# Substitutions in a minibinder for CheC

The target is the CheY-P phosphatase CheC from Planctomycetota, possibly a single domain of it.

Target sequence: MSDNTHEHGVHLEILHQILSAATHEASAAMCRWTNGLITMSLDEVREIPLEAVSTEYDFGLDMLTMVVLTLNGEIGGSMILCFDEENGRDLAASLLCSKQRQTGDWTPLERSALCETGNILGCAYLNALTRLMSVDLVPSPPYFLQDYGASVLEQALMEQAALEDKVMICRTRFTRGDQELNWNVFFVPNSQMRQMMEDALHIDA

Starting minibinder: DDDDEDEDIEEADERFEEYKDRLRALIKSSDNPDELRQLLDRIADAYEYLKGNGGAPPGQLYVTDEFMEQLIEELEKEL

Predicted starting complex, target first:
């Protein structure tokens, strides 16, 4: 009498609790980094088939500006911060105390400011997860990327898709004061990180 | 080992102090010292917040060397 459907629901709720706590700390770091302007909240933790990702997360036909980092190399997964170009330029200008939004090619300083935002979020997420799981986790250096969001997200999901019928995606939304921004952070744990989170909460088989 | 971790934090703090000193020198020669001072304060606050919450690995600054070097280089060009 195995109830795999029942266990999957319990596991997602517990993972949601861990990730919500980590998101709260990352939101505090983001708030400080943006001088009180931007906060974050966990939107959803889901398991869906890989082929449903492009339907569920419609990035449109436009290329997105993204900052990507891997978490603890091969055992942690990926974090992907996505924003449209206008919001990415506004963030960079705000962080650099620039009076005007830049146009044209992204300057090295603009790219570096966005990458540093990813570093701060990644460090905050990993600091919280390290405390909850009692392990040392290391983010990779972040990198700036412009590409189709679906391609980047599907590539990050490939490890899970090779091992499971469904892939796990964690999505976080950003708020500026009362307004939701068209930004997202996707945290895509690989199977080892997911197992570590479940073990940290002592989930019985 | 606690001793090794404390030593890494002290090295990170020393490197970060050097970056802050370089920014302070640029502030003294700037036409917009208040804006640069606010930027420095924000960077330092983020650094201290991440350090206070622990867990960051040894050898990685809580605000990266790449960002600090790029920022300082661009500000020096604006002289």
């Amino acid at each position: 009498m195995s109830d795999n459907t029942h266990e999957h629901g319990v596991h997602l709720e517990i993972l949601h609790q861990i990730l919500s706590a980590a998101t709260h700390e990352a939101s505090a770091a983001m708030c400080r980094w943006t001088n009180g302007l931007i906060t974050m909240s966990l939107d959803e933790v889901r398991e869906i088939p890989l082929e449903a990702v492009s339907t569920e997360y419609d990035f449109g036909l436009d290329m997105l500006t993204m900052v990507v980092l891997t978490l603890n190399g091969e055992i942690g997964g990926s974090m992907i911060l996505c924003f449209d170009e206008e919001n990415g330029r506004d963030l960079a200008a705000s962080l650099l105390c620039s009076k005007q939004r830049q146009t044209g090619d992204w300057t090295p300083l603009e790219r570096s400011a966005l990458c540093e935002t990813g570093n701060i979020l990644g460090c905050a997420y990993l600091n919280a997860l390290t405390r909850l799981m009692s392990v040392d986790l290391v983010p990779s250096p972040p990198y700036f990327l412009q590409d189709y969001g679906a391609s980047v997200l599907e590539q990050a999901l490939m490890e899970q898709a090779a091992l499971e019928d469904k892939v796990m995606i964690c999505r976080t939304r950003f708020t500026r004061g009362d307004q939701e921004l068209n930004w997202n952070v996707f945290f895509v744990p690989n199977s080892q990180m997911r197992q570590m989170m479940e073990d940290a909460l002592h989930i019985d088989a | 080992d606690d001793d090794d971790e404390d030593e890494d934090i002290e090295e990170a703090d020393e490197r970060f102090e050097e970056y802050k000193d370089r920014l302070r020198a640029l502030i003294k020669s700037s036409d917009n010292p208040d804006e640069l001072r606010q930027l420095l304060d924000r960077i330092a606050d983020a650094y201290e917040y991440l350090k206070g919450n622990g867990g960051a690995p040894p050898g990685q600054l809580y605000v990266t060397d790449e960002f600090m070097e790029q920022l300082i280089e661009e500000l020096e060009k604006e002289l």

All structures and binding effects here are computed, not measured.

## L50D + P57N

L50D + P57N probably binds more loosely than the starting design, our baseline. Leu50, in the binder's second helix, packs against the target's Ile120, Cys123 and Ala124, while the loop residue Pro57 rests on target Pro139. In the shifted pose, Asn57 has no lasting contact and Asp50 sits near the target's similarly charged Glu116. Repulsion and lost packing could both contribute, so neither substitution can be singled out.

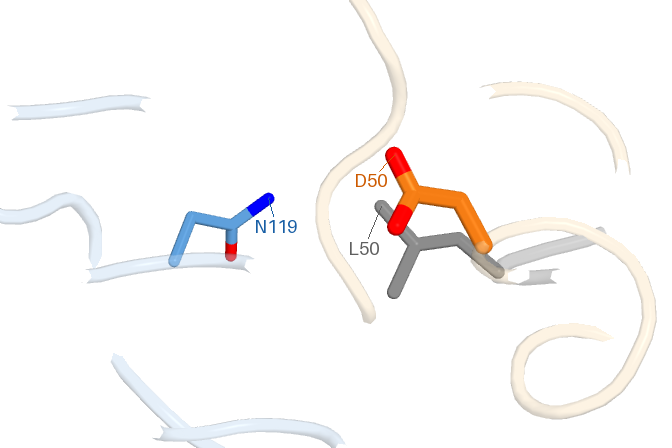
L50D near target Asn119, with the old binder laid onto the new pose; the old side chain is gray, the new one orange and the target's residues blue. Only one of the repeated predictions is pictured each time, with dashes for its possible hydrogen bonds; the text counts only contacts that most of the models share.

## L50Q

With L50Q, the binder's predicted hold on the target loosens sharply. No reliable pose emerges to show what glutamine touches. Since it is uncharged, the result suggests that trading leucine for a polar group is costly on this largely nonpolar patch even without repulsion.

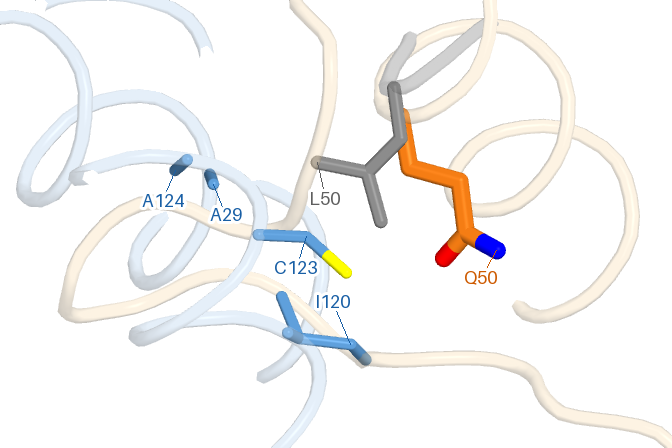
L50Q laid onto the baseline pose, with target Ala29, Ile120, Cys123 and Ala124.

## A56E

A56E leaves predicted binding about the same. Alanine and glutamate at this loop position both only graze target Asn127, which may explain why a charge is tolerated. The pose shifts, exchanging some contacts elsewhere, and the baseline keeps Ala56.

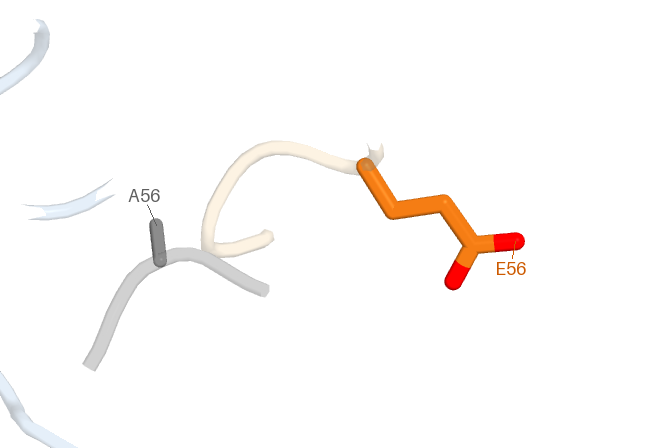
A56E, with the old binder laid onto the new pose and no target residue close enough to draw.

## R42V + F67I

R42V + F67I is strongly unfavorable in the predictions. The binder's Arg42, in the second helix, lies against target Trp33, Thr34 and Asn35 and hydrogen-bonds to the backbone of Ser94 and Leu95. Its Phe67, in the third helix, covers target Trp33, Ser112, Ala113 and Glu116. The shorter, branched replacements probably cannot span these surfaces, but the variant has no dependable pose and the two effects cannot be separated.

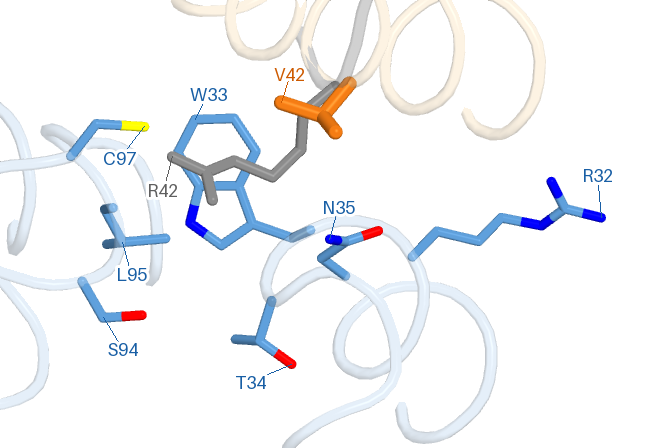
R42V laid onto the baseline pose, with target Arg32 to Asn35, Ser94, Leu95 and Cys97.

## R42E

With R42E alone, the modelled association deteriorates badly, again with no convincing pose. Arginine can donate hydrogen bonds to the target's backbone carbonyls from the end of a long side chain. Glutamate is shorter, oppositely charged and no donor, so it likely cannot stand in.

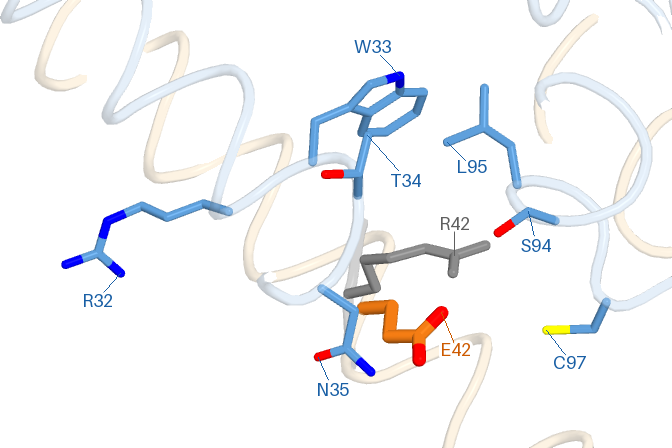
R42E laid onto the baseline pose, with target Arg32 to Asn35, Ser94, Leu95 and Cys97.

## F67Y

Predicted binding with F67Y holds about steady. In a shifted pose, tyrosine hydrogen-bonds to target Glu116 and packs against it, Asn119 and Pro142, leaving behind Trp33, Ser112 and Ala113. Meanwhile the binder's Thr64 loses its hydrogen bonds to Glu116. The gains and losses may simply cancel, and Phe67 stays.

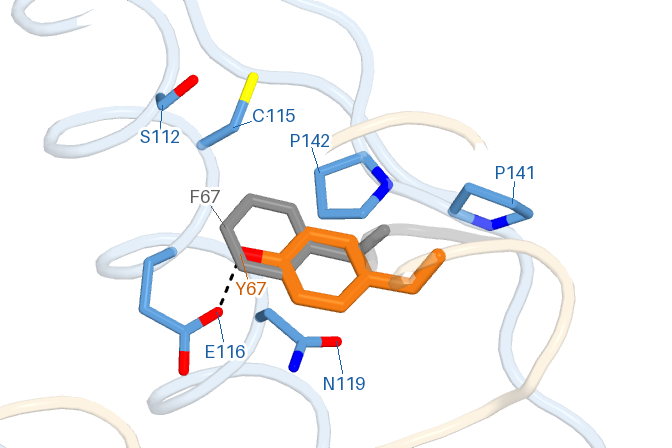
F67Y, with the old binder laid onto the new pose, beside target Ser112, Cys115, Glu116, Asn119, Pro141 and Pro142.

## G55N

G55N is probably a tighter binder than the baseline, and it is carried forward. Gly55, in the loop between the second and third helices, hardly reaches target Asn127, whereas asparagine forms a hydrogen bond with it. The pose adjusts, bringing binder Ala46 onto target Ile120, although binder Asn53 loses its backbone bond to Arg131 and Phe67 leaves Trp33. The new polar contact is a plausible source of the gain.

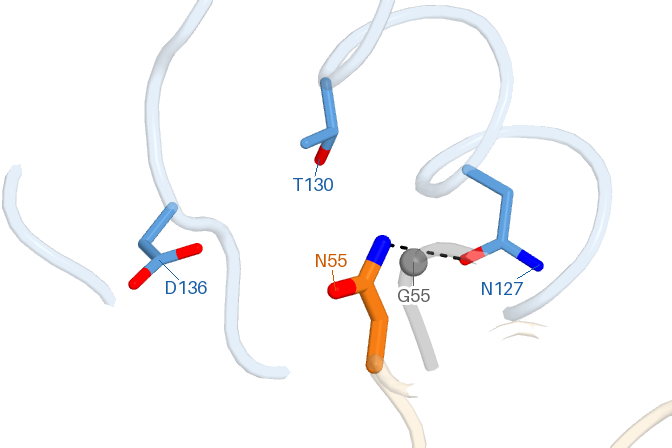
G55N beside target Asn127, Thr130 and Asp136.

## E66L

With E66L, the computed hold on the target becomes much looser. Glu66, in the third helix, only brushes target Ser112, and leucine finds no consistent partner in the shifted pose. The contacts do not explain so large a loss.

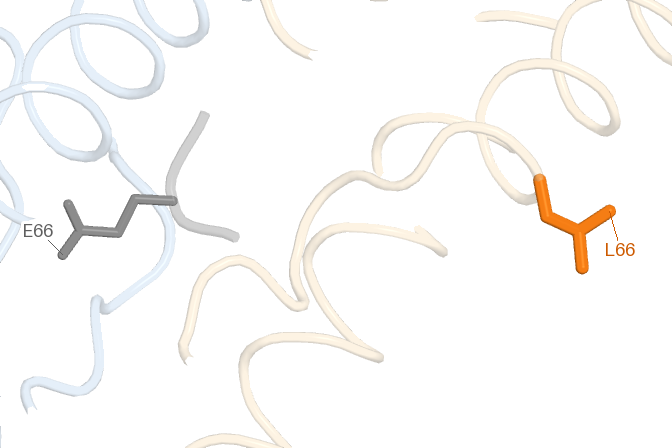
E66L, with the old binder laid onto the new pose and no target residue close enough to draw.

## N53T

N53T weakens predicted binding. The baseline's Asn53 packs against target Asn127, but threonine only skims Asn127 and Arg131 as the pose moves. Threonine branches close to the backbone, which may restrict the shapes this loop can take.

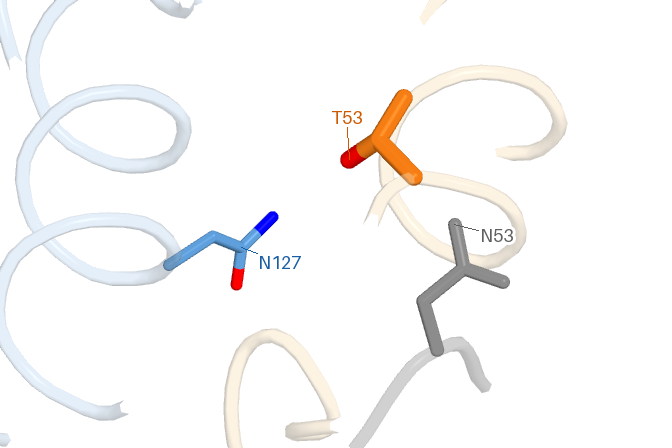
N53T, with the old binder laid onto the new pose, beside target Asn127.

## N53G

N53G is strongly favorable in the predictions and joins G55N in the baseline. Glycine also scarcely touches target Asn127, so packing there is unlikely to explain either result at this position. Backbone freedom fits better, since glycine, and to a lesser degree asparagine, can adopt turns that threonine resists.

In the new pose, binder Phe67 returns to target Trp33 and binder Thr64 packs on Glu116. The gain comes even though binder Asp45 loses its salt bridge to target Arg32, and Arg42 its bond to the Leu95 backbone.

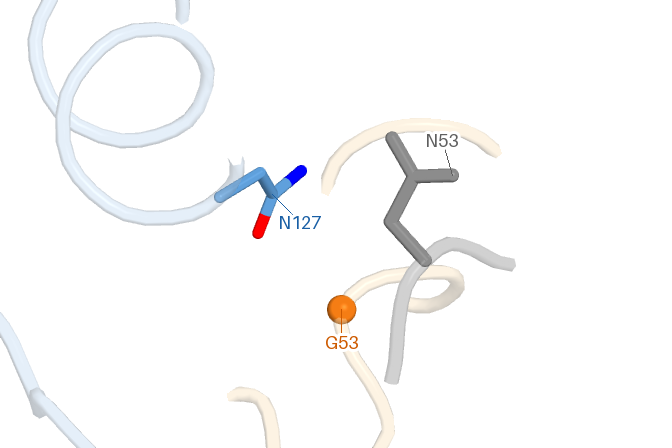
N53G beside target Asn127.

## L39W

With L39W, the modelled association seems to deteriorate. Leu39, in the second helix, touches target Cys97. Tryptophan keeps that contact, adds Leu95 and Leu96, and hydrogen-bonds to the Leu95 backbone, but binder Pro57 lifts off target Pro139. Perhaps the bulky ring disturbs the wider fit. Leu39 stays.

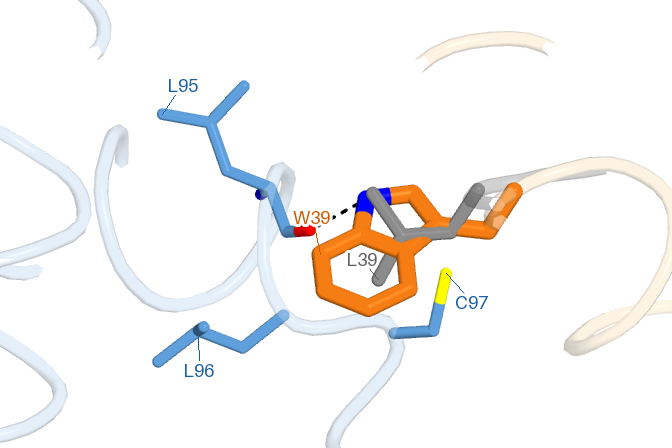
L39W beside target Leu95, Leu96 and Cys97.

## I43T + L71H

Predicted binding with I43T + L71H worsens greatly, and the binder takes a different pose. Ile43, in the second helix, packs on target Trp33, while threonine makes only glancing contact with Trp33 and Glu116. In the third helix, Leu71 grazes target Leu109, whereas histidine packs against Ser112 and hydrogen-bonds to it. Both substitutions add polarity where the binder faced hydrophobic side chains, and either could be responsible.

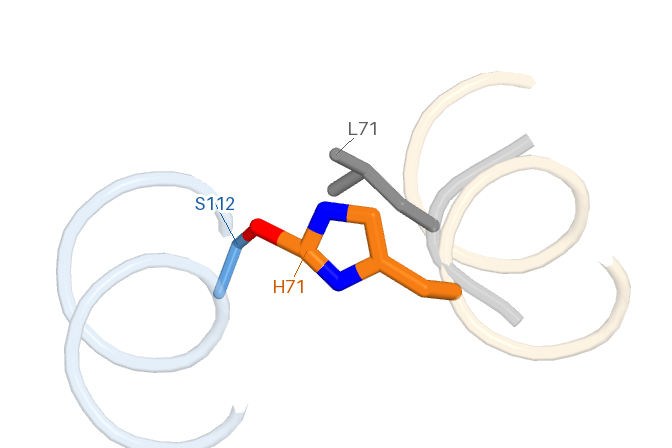
L71H, with the old binder laid onto the new pose, beside target Ser112.

## R42N + L50W

R42N + L50W is probably far looser than the baseline and yields no trustworthy pose. By now, binder Arg42 packs on target Trp33 and Asn35 and hydrogen-bonds to the Trp33 backbone, while binder Leu50 lies on Asn119 and Cys123. Asparagine may be too short and tryptophan too bulky, but the pairing cannot establish either.

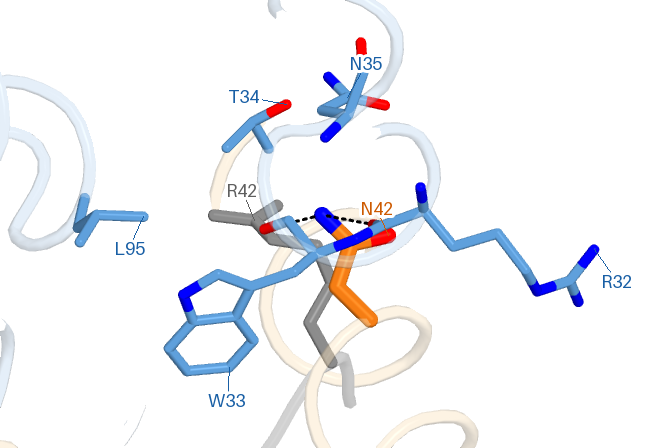
R42N beside target Arg32 to Asn35 and Leu95.

## R42Q

With R42Q, the predicted hold loosens drastically, and the binder cannot be placed with confidence. Glutamine can donate hydrogen bonds, so that ability alone appears insufficient near target Trp33 and Asn35. Every replacement tried here lacks both arginine's reach and its positive charge, and either may matter.

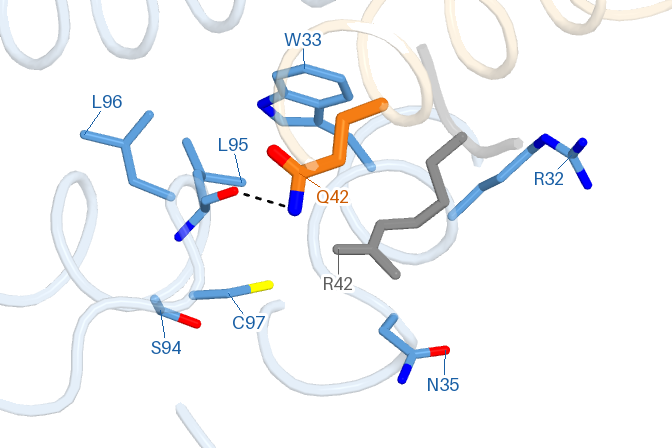
R42Q beside target Arg32, Trp33, Asn35 and Ser94 to Cys97.

## G59S

G59S leaves computed binding essentially unchanged. At the start of the third helix, serine packs against target Pro141, which glycine hardly touches. There seems to be room for a small side chain but little reward, and the baseline keeps Gly59.

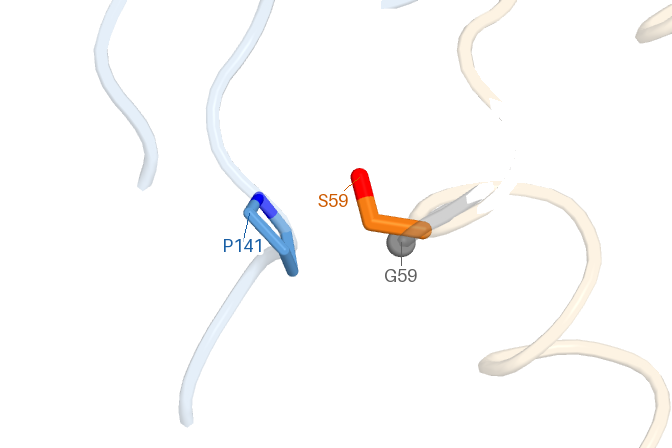
G59S beside target Pro141.

## L50R

L50R is predicted to be unfavorable. Arginine packs on target Asn119 and Cys123 just as leucine does, presumably with its long hydrocarbon stem. Elsewhere, binder Asn55 and Thr64 gain hydrogen bonds, but Arg42 loses its packing on target Trp33, Pro57 leaves Pro139, and Gln60 loses its backbone bond to Asn119. Like the earlier results, this suggests that a medium-sized nonpolar residue fits best, and Leu50 remains.

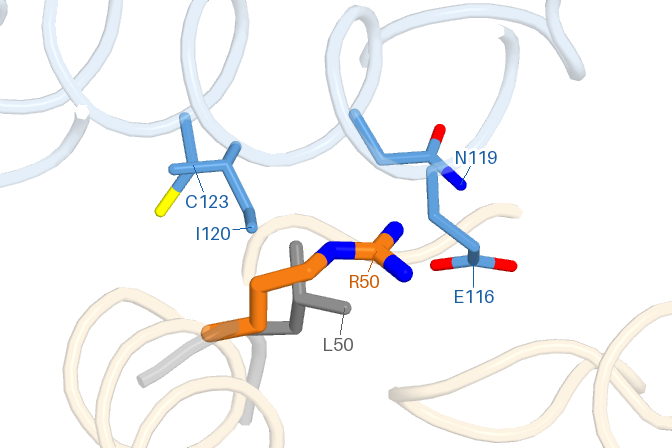
L50R beside target Glu116, Asn119, Ile120 and Cys123.

## G54P + D65L

With G54P + D65L, the modelled association seems to improve, and both substitutions are kept. Gly54 has no stable target contact, whereas proline packs against target Asn127 and Thr130 and may stiffen the loop. Position 65, in the third helix, has no lasting contact as either aspartate or leucine.

Binder Asn55 gains a hydrogen bond to the backbone of target Leu137, Gln60 packs on Cys123, and Thr64 regains its backbone bond to Glu116, while Tyr49 leaves Ala29 and Cys123. Proline has the more visible role, but neither substitution is tested alone, so the credit belongs to the pair.

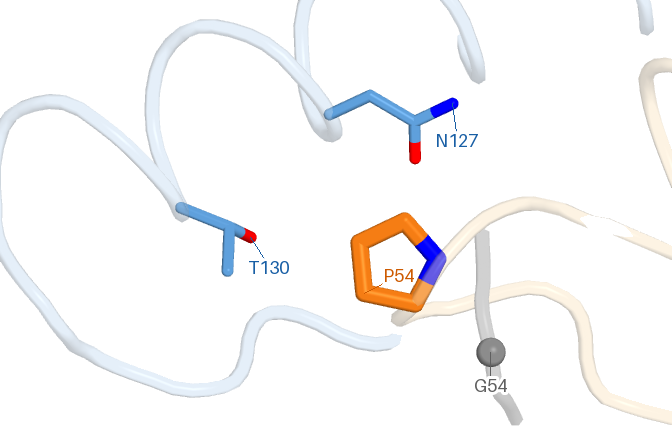
G54P beside target Asn127 and Thr130.

## The final design

The best design carries N53G + G54P + G55N + D65L. It is predicted to bind far better than the starting design, with a confidently modelled interface.

Final sequence: DDDDEDEDIEEADERFEEYKDRLRALIKSSDNPDELRQLLDRIADAYEYLKGGPNAPPGQLYVTLEFMEQLIEELEKEL

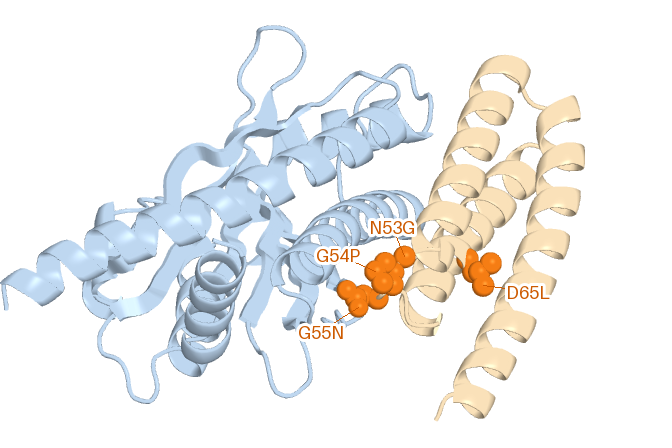
The final complex, with the target pale blue, the binder pale orange and the side chains that differ from the start as orange spheres.

## What this target wants

The predictions favor a binder that surrounds target Trp33 with Arg42, Ile43, Ala46 and Phe67. Position 42 appears to need long, positively charged arginine, and position 50 a leucine-like side chain against target Asn119 and Cys123. An aromatic ring suits position 67, where tyrosine does about as well as phenylalanine. Along the same helix, the polar Gln60 and Thr64 hydrogen-bond to target Asn119 and Glu116, while the nonpolar Val63 and Leu71 cover Pro141 and Leu109, respectively.

The predicted gains center on the binder's loop. They favor flexible glycine at 53 and asparagine at 55, which ends up bonding to target Thr130 and the Leu137 backbone. Proline at 54 is favored in combination with leucine at 65.

The predictions argue against shortening Arg42, making position 50 polar or charged, or making 43 and 71 polar together. They also disfavor threonine at 53, leucine at 66 and tryptophan at 39, where even added contacts come with weaker predicted binding.